# Reading a minibinder interface on a DUF3617 family protein, one mutation at a time

## How the starting design sits

The target is a DUF3617 family protein from Hyphomicrobiales, possibly just one domain of it. DUF means "domain of unknown function", so the surface itself has to do the teaching.

Target sequence: MALLGIGGSFGSSVVLAQSSGAACSQVGTDDTLRPLPADLVPAARRLFDLDASLSANYVRAATSLRCDQGRALMCYVGANLNCGKADASRSMAAADEYCRDNPEAVGIPMSVTGHATVYDWSCDGGSAKAGEQIVATDRRGFIADNWKRLD

The binder is a 91-residue helical minibinder.

Starting binder sequence: GEKINLSDEQVKDASMILIALFERYSQTKQEFLVFDAKELLSQMTPDNARAVLEALMQSPESKADKKEFLTKLAEASGPELRAIVEEFLNR

Here is the predicted structure of the unmutated complex.
């Protein structure tokens, strides 16, 4: 949503007012994330228990839509959630560098591992190791718990 | 058209919006998020745009991810906003 001036709301930027597209019942499954239409802001607030003080424009900016098996799903990027595909790689150069630079470390900060990895990462003798899988992915490879069905 | 001079509260809100658009772009690489960022920044004064861009730069996300996003934003922007974005790319 573009920031509009005096007397205007952010409700109708031509760019941010992109159509909701074809209904998910028509689309079926599409991994391409869509912008959140303004009329679904209340649904996003309910699904993610969003604070009323967050502006509608922010909620639109922070929330993605996708279609899966004819159903709409939403993901809210705030609070460090990953709305992209999960990362199941068992190697991570940034984590290896951290462990090398911090040879006494066991834990690796999330600022290093990011929020897309499915593994519990730790240092082992100056190199990173992917531990157990701690997040589930859905059949499309998204982080399952981050996506909520609209209905 | 005329640029809007934002209040401090509006600058904070615009900053949160820009950071959210950036995070979604980093996760998906979808071009419309860059166009939304351009539209947002194009409507405010240059000083407000610099403040909002500074907030993005101070967020904890990767410098490489920010450089990629800002490069795309500059490419999508008209000459006035492009010049401002390039100040941040050259830091």
């Amino acid at each position: 949503m573009a920031l509009l001036g005096i007397g205007g709301s952010f409700g109708s930027s031509v760019v941010l007012a992109q159509s909701s597209g074809a209904a998910c019942s028509q689309v079926g499954t599409d991994d391409t994330l869509r912008p959140l239409p303004a009329d679904l802001v209340p649904a996003a607030r309910r699904l993610f228990d969003l604070d009323a003080s967050l502006s509608a424009n922010y909620v639109r900016a922070a929330t993605s839509l996708r279609c899966d098996q004819g159903r709409a799903l939403m993901c809210y990027v705030g609070a460090n959630l990953n709305c992209g595909k999960a990362d199941a790689s068992r190697s991570m150069a940034a984590a290896d560098e951290y462990c090398r630079d911090n040879p006494e470390a066991v834990g690796i900060p999330m600022s290093v591992t990011g929020h897309a990895t499915v593994y519990d990462w730790s240092c082992d003798g100056g190199s990173a190791k992917a531990g157990e899988q701690i997040v589930a992915t859905d059949r499309r490879g998204f982080i399952a718990d981050n996506w909520k069905r609209l209905d | 058209g005329e640029k809007i001079n934002l209040s401090d509260e509006q600058v904070k809100d615009a900053s949160m919006i820009l950071i959210a658009l950036f995070e979604r772009y980093s996760q998906t690489k979808q071009e419309f998020l860059v166009f939304d960022a351009k539209e947002l920044l194009s409507q405010m004064t240059p000083d407000n745009a610099r403040a909002v861009l500074e907030a993005l730069m101070q967020s904890p996300e990767s410098k490489a991810d920010k450089k990629e996003f800002l490069t795309k934003l500059a490419e999508a922007s008209g000459p006035e906003l492009r010049a401002i974005v390039e100040e941040f790319l050259n830091r």

Everything below is computed, not measured: both the structures and the effects of mutations come from predicted complexes, judged at the interface. Whether any of these designs binds in reality is unknown.

Binder helix 1 does most of the touching. Met16, Ile17, Ala20 and Leu21 form a mostly nonpolar face against the target's helical Asn57, Tyr58, Ala61 and Ala62. Next along is Arg24, which hydrogen-bonds to the backbone of target Ala61 and to target Ser64, while its chain lies against Ala61, Ala62 and Val77. Binder Gln27 hydrogen-bonds to the backbone of target Leu81 and Cys83. At the helix's start, Asp13 hydrogen-bonds to target Ser55.

Past the helix, Thr28 and the loop residue Gln30 meet target Leu33, with Gln30 also hydrogen-bonding to its backbone. On helix 2, Phe32 touches target Gln18 and Pro35, and Asp36 sits by target Leu16.

This design is the first parent sequence. Each candidate is compared with the current parent and replaces it only if it is predicted to be better.

## Helix 1 against target residues 61 to 64

Status of Arg24→Ser: predicted affinity much diminished versus the parent sequence, which stays in place. Ser24 keeps the hydrogen bond to the backbone of target Ala61 but loses the one to Ser64, along with the contacts to Ala61, Ala62 and Val77. The pose shifts too, and Gln30 loses its hydrogen bond to Leu33's backbone. My inference is that serine is too short to cover what arginine covered.

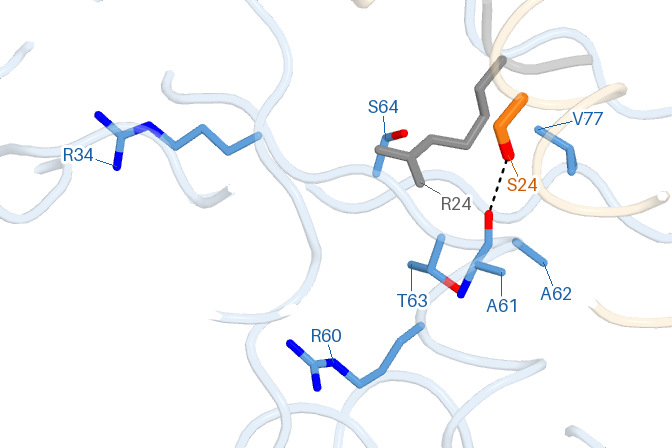
Close-up of Arg24→Ser, with the old side chain in gray, the new one in orange and target residues Arg34, Arg60, Ala61, Ala62, Thr63, Ser64 and Val77 in blue. Here and below, any dashes link polar atoms that lie close in one sampled model; the text follows the consensus of the predictions, so the two can differ.

Against the target, the Arg24→Leu plus Asp36→Leu variant is predicted to perform far worse than the parent sequence, so nothing carries forward. The model doesn't settle on a trustworthy binding position, so there are no new contacts to interpret. Leucine can't replace Arg24's side-chain hydrogen bonds, which is a plausible part of the problem, but Asp36 loses its charge at the same time and the pair can't be separated.

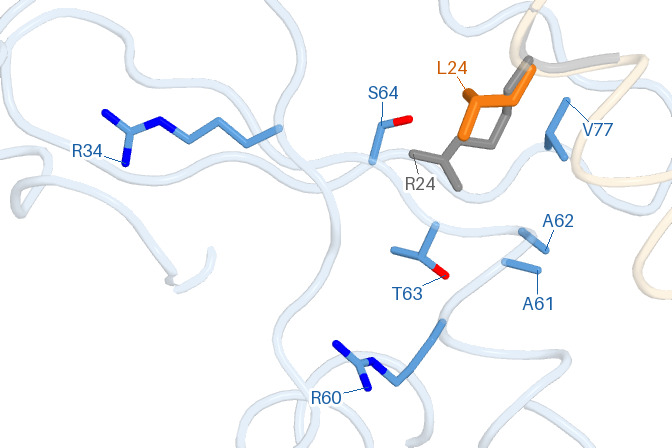
Close-up of Arg24→Leu, laid onto the earlier design's pose, with target residues Arg34, Arg60, Ala61, Ala62, Thr63, Ser64 and Val77.

The verdict on Leu21→Arg is strongly reduced predicted binding, and the parent sequence is unchanged. Leu21 normally rests against target Ala61, a small nonpolar partner. With arginine there, the prediction loses a dependable placement altogether. A likely reason is that a long, charged side chain is a poor swap for a nonpolar one at this spot.

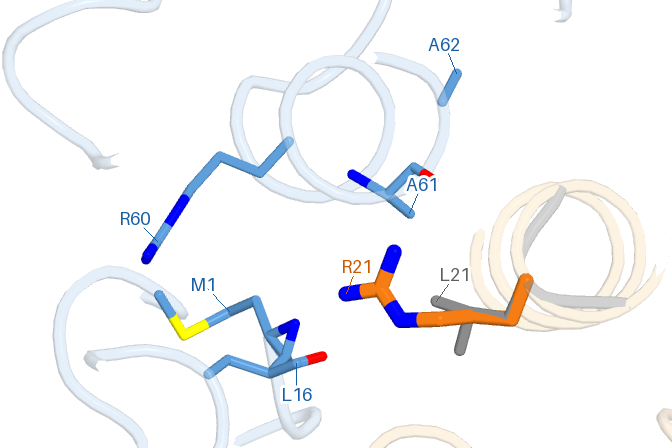
Close-up of Leu21→Arg, laid onto the earlier design's pose, with target residues Met1, Leu16, Arg60, Ala61 and Ala62.

## The loop and the start of helix 2

Gln30→Asn is worth a look, because it is predicted to impair binding to the target badly; the parent sequence stays. Gln30 both lies against target Leu33 and hydrogen-bonds to its backbone. Asn30 has the same amide group on a shorter chain, and only a glancing touch on Leu33 remains. The loss probably reflects that missing reach. Leu21's contact with Ala61 and Phe32's with Pro35 disappear as well.

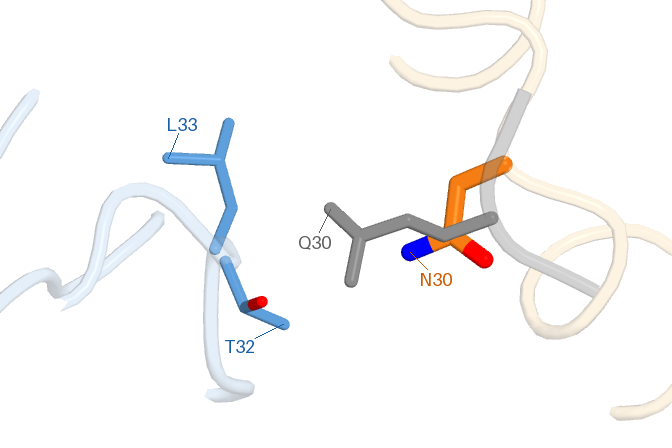
Close-up of Gln30→Asn, with target residues Thr32 and Leu33.

If the binder undergoes Phe32→Met, its complex with the target is predicted to form about as readily, so the parent sequence is kept. Phe32 starts out against target Gln18 and Pro35, while Met32 holds no lasting contact. The pose shifts and Leu21 loses its touch on Ala61. Since predicted binding barely moves, the aromatic ring seems to contribute little here.

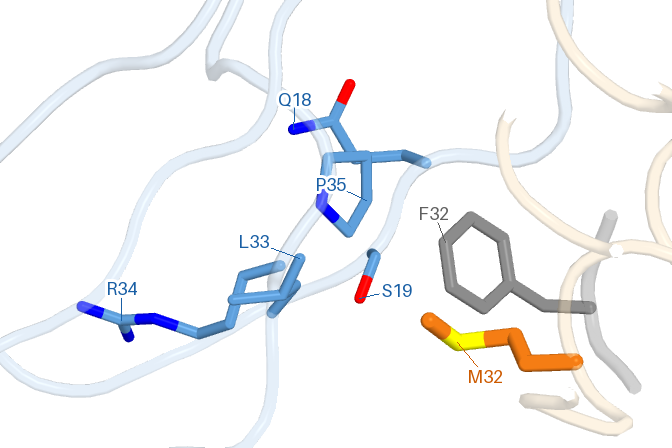
Close-up of Phe32→Met, with target residues Gln18, Ser19, Leu33, Arg34 and Pro35.

## Position 24 again, with its neighbor 27

Status of Arg24→Trp: predicted affinity greatly diminished versus the parent sequence, which stays. Tryptophan is large and aromatic, and the model can't place the complex reliably with it. The likely trouble is bulk, together with the loss of a side chain able to serve both Ala61's backbone and Ser64.

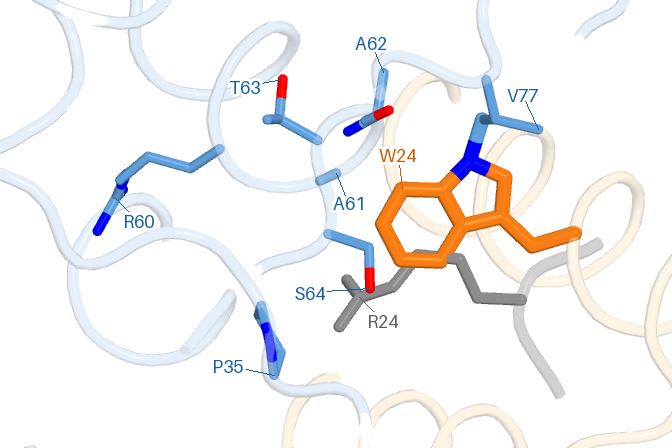
Close-up of Arg24→Trp, with target residues Pro35, Arg60, Ala61, Ala62, Thr63, Ser64 and Val77.

Against the target, the Arg24→Asn variant is predicted to perform better than the parent sequence, and it becomes the new parent. Asn24 keeps the hydrogen bonds to Ala61's backbone and to Ser64, and still touches Val77, though it gives up the contacts with the side chains of Ala61 and Ala62. As with serine, the pose shifts and Gln30's hydrogen bond and Asp36's contact with Leu16 go missing, so those losses alone don't decide the outcome. My inference is that a compact, uncharged amide meets the polar needs here without bringing a charge. Elsewhere, Gln27 now reaches Val77, Thr28 reaches Cys83 and Phe32 reaches Arg34.

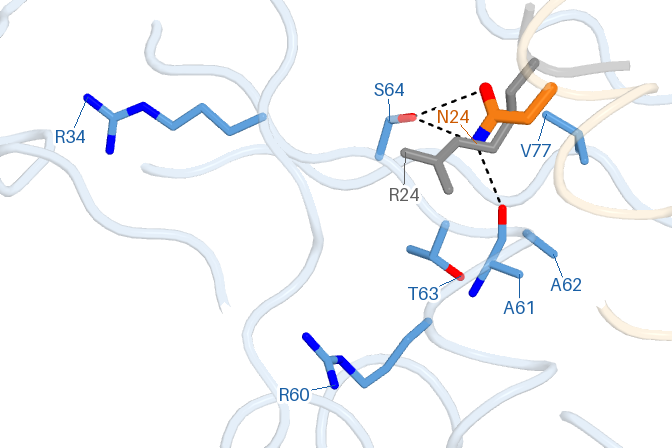
Close-up of Arg24→Asn, with target residues Arg34, Arg60, Ala61, Ala62, Thr63, Ser64 and Val77.

The verdict on Asn24→His plus Gln27→Phe is sharply reduced predicted binding, so the parent sequence with Asn24 stays. His24 holds both hydrogen bonds and adds contact with Thr63 and Ser64. Phe27 spreads over Val77, Asn80, Leu81, Asn82 and His115, but loses Gln27's hydrogen bonds to the backbone of Leu81 and Cys83. Phenylalanine's side chain can't make those bonds, so that is the natural suspect, though the pair doesn't isolate it. More surface contact clearly isn't enough by itself.

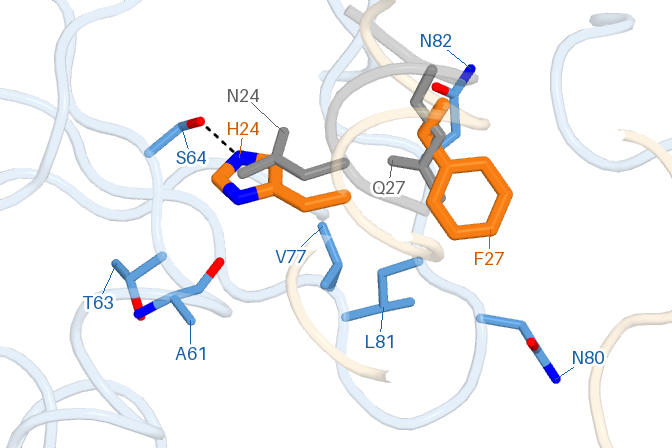
Close-up of Gln27→Phe and Asn24→His, with target residues Ala61, Thr63, Ser64, Val77, Asn80, Leu81 and Asn82.

## The edges: positions 10 and 55

Gln10→Glu is worth a look, because it isn't predicted to move binding to the target noticeably; the parent sequence stays. Gln10 sits near the start of helix 1 without a lasting target contact. Glu10 only brushes target Ser9 and Phe10. The added negative charge apparently finds little to work with or against.

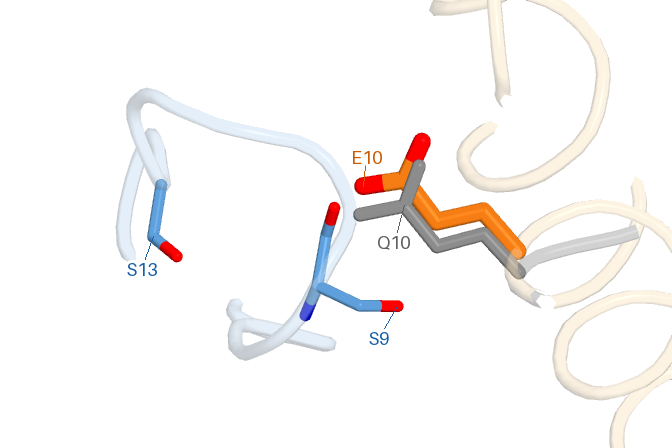
Close-up of Gln10→Glu, with target residues Ser9 and Ser13.

If the binder undergoes Ala55→Ser, its complex with the target is predicted to form about as readily, and the parent sequence is retained. Position 55 is on helix 3 and has no lasting target contact with either residue. A small polar change away from the interface would be expected to do little.

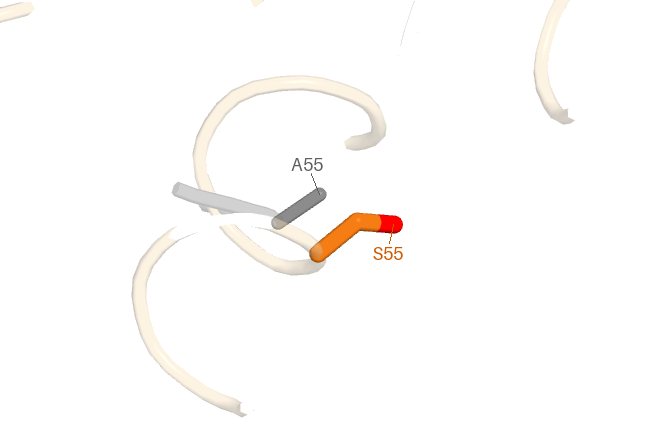
Close-up of Ala55→Ser, where no target residue is close enough to be drawn.

## Along helix 1: positions 21, 28, 13, 6 and 23

Status of Leu21→Val plus Thr28→Ile: predicted affinity heavily diminished versus the parent sequence, which carries on. In the parent, Leu21 meets target Ala61 and Thr28 meets Leu33 and Cys83. The double mutant has no reliable pose, so its contacts can't be read. Valine is shorter than leucine, and isoleucine lacks threonine's hydroxyl. Either change could matter, and this candidate can't say which.

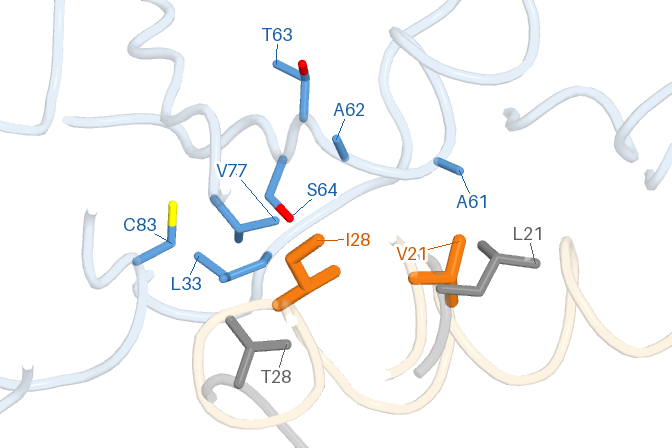
Close-up of Thr28→Ile and Leu21→Val, laid onto the earlier design's pose, with target residues Leu33, Ala61, Ala62, Thr63, Ser64, Val77 and Cys83.

Against the target, the Asp13→Tyr variant is predicted to perform far worse than the parent sequence, so Asp13 stays. This one is puzzling. Asp13 hydrogen-bonds to Ser55 in the starting design, but has no lasting contact in the current parent, and Tyr13 has none either. The contacts don't explain the size of the drop.

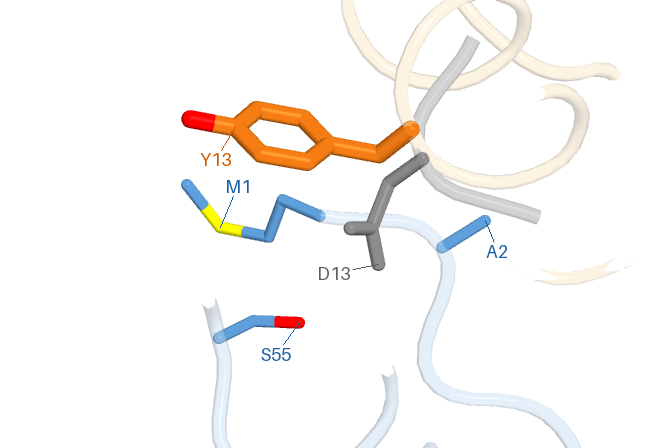
Close-up of Asp13→Tyr, with target residues Met1, Ala2 and Ser55.

The verdict on Leu6→Thr plus Glu23→Ile is improved predicted binding, and both mutations carry forward in a new parent sequence. Glu23, on helix 1, makes no lasting contact, whereas Ile23 lies against target Val77. Nonpolar against nonpolar is a sensible match, and probably helps. Position 6, in the loop before the helix, touches nothing steadily before or after. Still, the two mutations arrive together, so the gain can't be assigned to Ile23 alone.

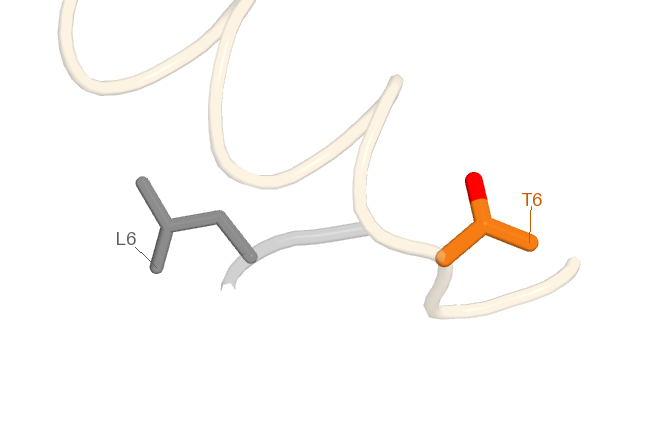
Close-up of Leu6→Thr, with the old binder laid onto the new pose and no target residue close enough to be drawn.

## Helix 1's outer end and helix 2

Gln10→Glu plus Phe35→Glu is worth a look, because it is predicted to leave binding to the target about where it was; the parent sequence stays. Glu10 now rests against target Phe10. Position 35, on helix 2, has no lasting target contact as Phe or as Glu. Going from aromatic to charged there looks tolerated, probably because the side chain isn't part of the interface.

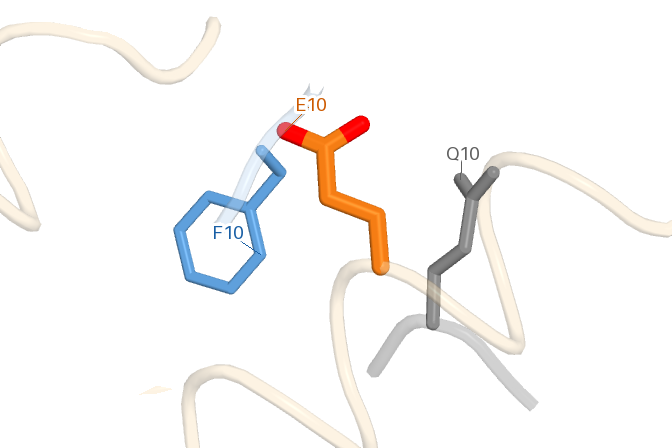
Close-up of Gln10→Glu, with target residue Phe10.

If the binder undergoes Gln10→Glu alone in this parent, its complex with the target is predicted to form about as readily, so Gln10 is kept. This time Glu10 makes no lasting contact, while Leu40 on helix 2 picks up target Val14. Glu10's touch on Phe10 comes and goes between models without any visible benefit, which suggests a peripheral position.

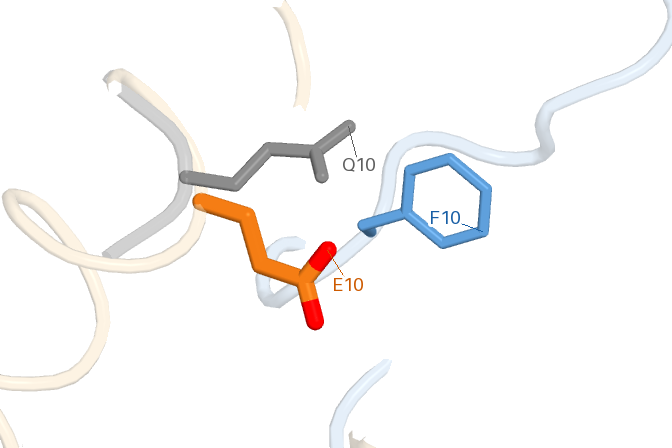
Close-up of Gln10→Glu, with the old binder laid onto the new pose and target residue Phe10.

Status of Glu9→Asp: predicted affinity roughly retained from the parent sequence, which doesn't change. The charge is the same, the side chain is slightly shorter, and neither version has a lasting target contact. Little effect is what that chemistry would suggest.

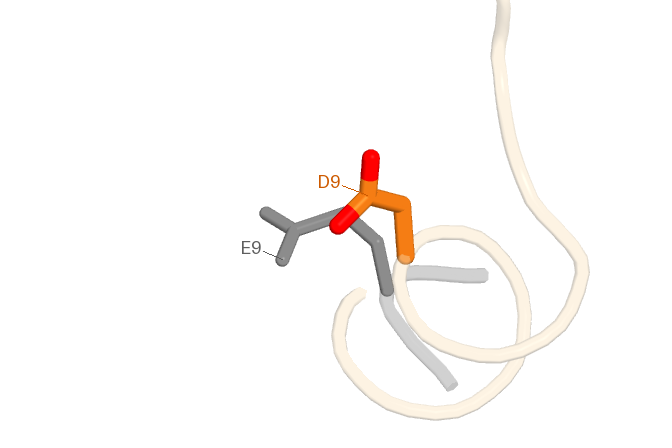
Close-up of Glu9→Asp, where no target residue is close enough to be drawn.

Against the target, the Glu9→Asp plus Phe32→Tyr variant is predicted to perform about on par with the parent sequence, and isn't carried forward. Tyr32 keeps Phe32's contacts with Arg34 and Pro35 and adds a hydrogen bond to Arg34's backbone. The pose shifts, and Leu40 again reaches Val14. The extra hydrogen bond brings no clear predicted gain, in keeping with how little position 32 responded to methionine.

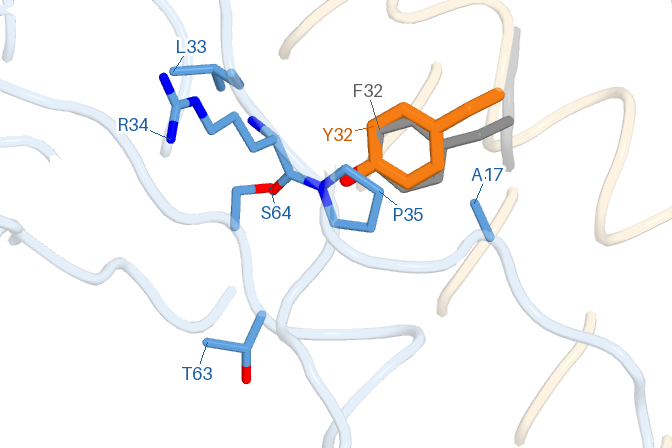
Close-up of Phe32→Tyr, with target residues Ala17, Leu33, Arg34, Pro35, Thr63 and Ser64.

The best design overall is therefore the parent carrying Leu6→Thr, Glu23→Ile and Arg24→Asn, predicted to bind better than the starting design.

Final binder sequence: GEKINTSDEQVKDASMILIALFINYSQTKQEFLVFDAKELLSQMTPDNARAVLEALMQSPESKADKKEFLTKLAEASGPELRAIVEEFLNR

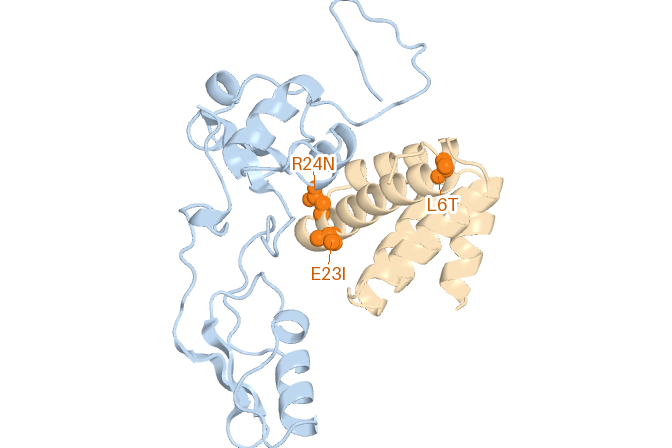
The whole final complex, with the target in pale blue, the binder in pale orange and the side chains that differ from the start as orange spheres.

## What this target wants from a binder

The predictions favor a helix whose nonpolar face covers target Asn57, Tyr58, Ala61 and Ala62. Met16, Ile17, Ala20 and Leu21 do that in the final design. Only position 21 was tested: arginine is strongly disfavored, and valine fails in a pair that leaves its own share unclear.

Position 24 wants a compact polar side chain that reaches both Ala61's backbone and Ser64. Asparagine is preferred over arginine, while serine loses the Ser64 bond and tryptophan does badly. Leucine and histidine appear only in failed pairs. Next door, isoleucine at 23 is a reasonable match for Val77, with the caveat that it came with Leu6→Thr.

Keep glutamine at 27 for the backbone of Leu81 and Cys83; replacing it with a large aromatic looks risky, though that was tested only alongside histidine at 24. Keep Gln30 for its reach to Leu33, and keep Thr28 by default. Asp36 meets Leu16 and Ala17's backbone in the final design, but its own importance is untested. Leave Asp13 alone as well, even though the reason tyrosine fails there is unclear.

Position 32 is forgiving, and 9, 10, 35 and 55 look like places to tune other properties. Above all, avoid trading a well-placed hydrogen bond for sheer bulk, or putting a charge where the target offers a small nonpolar surface.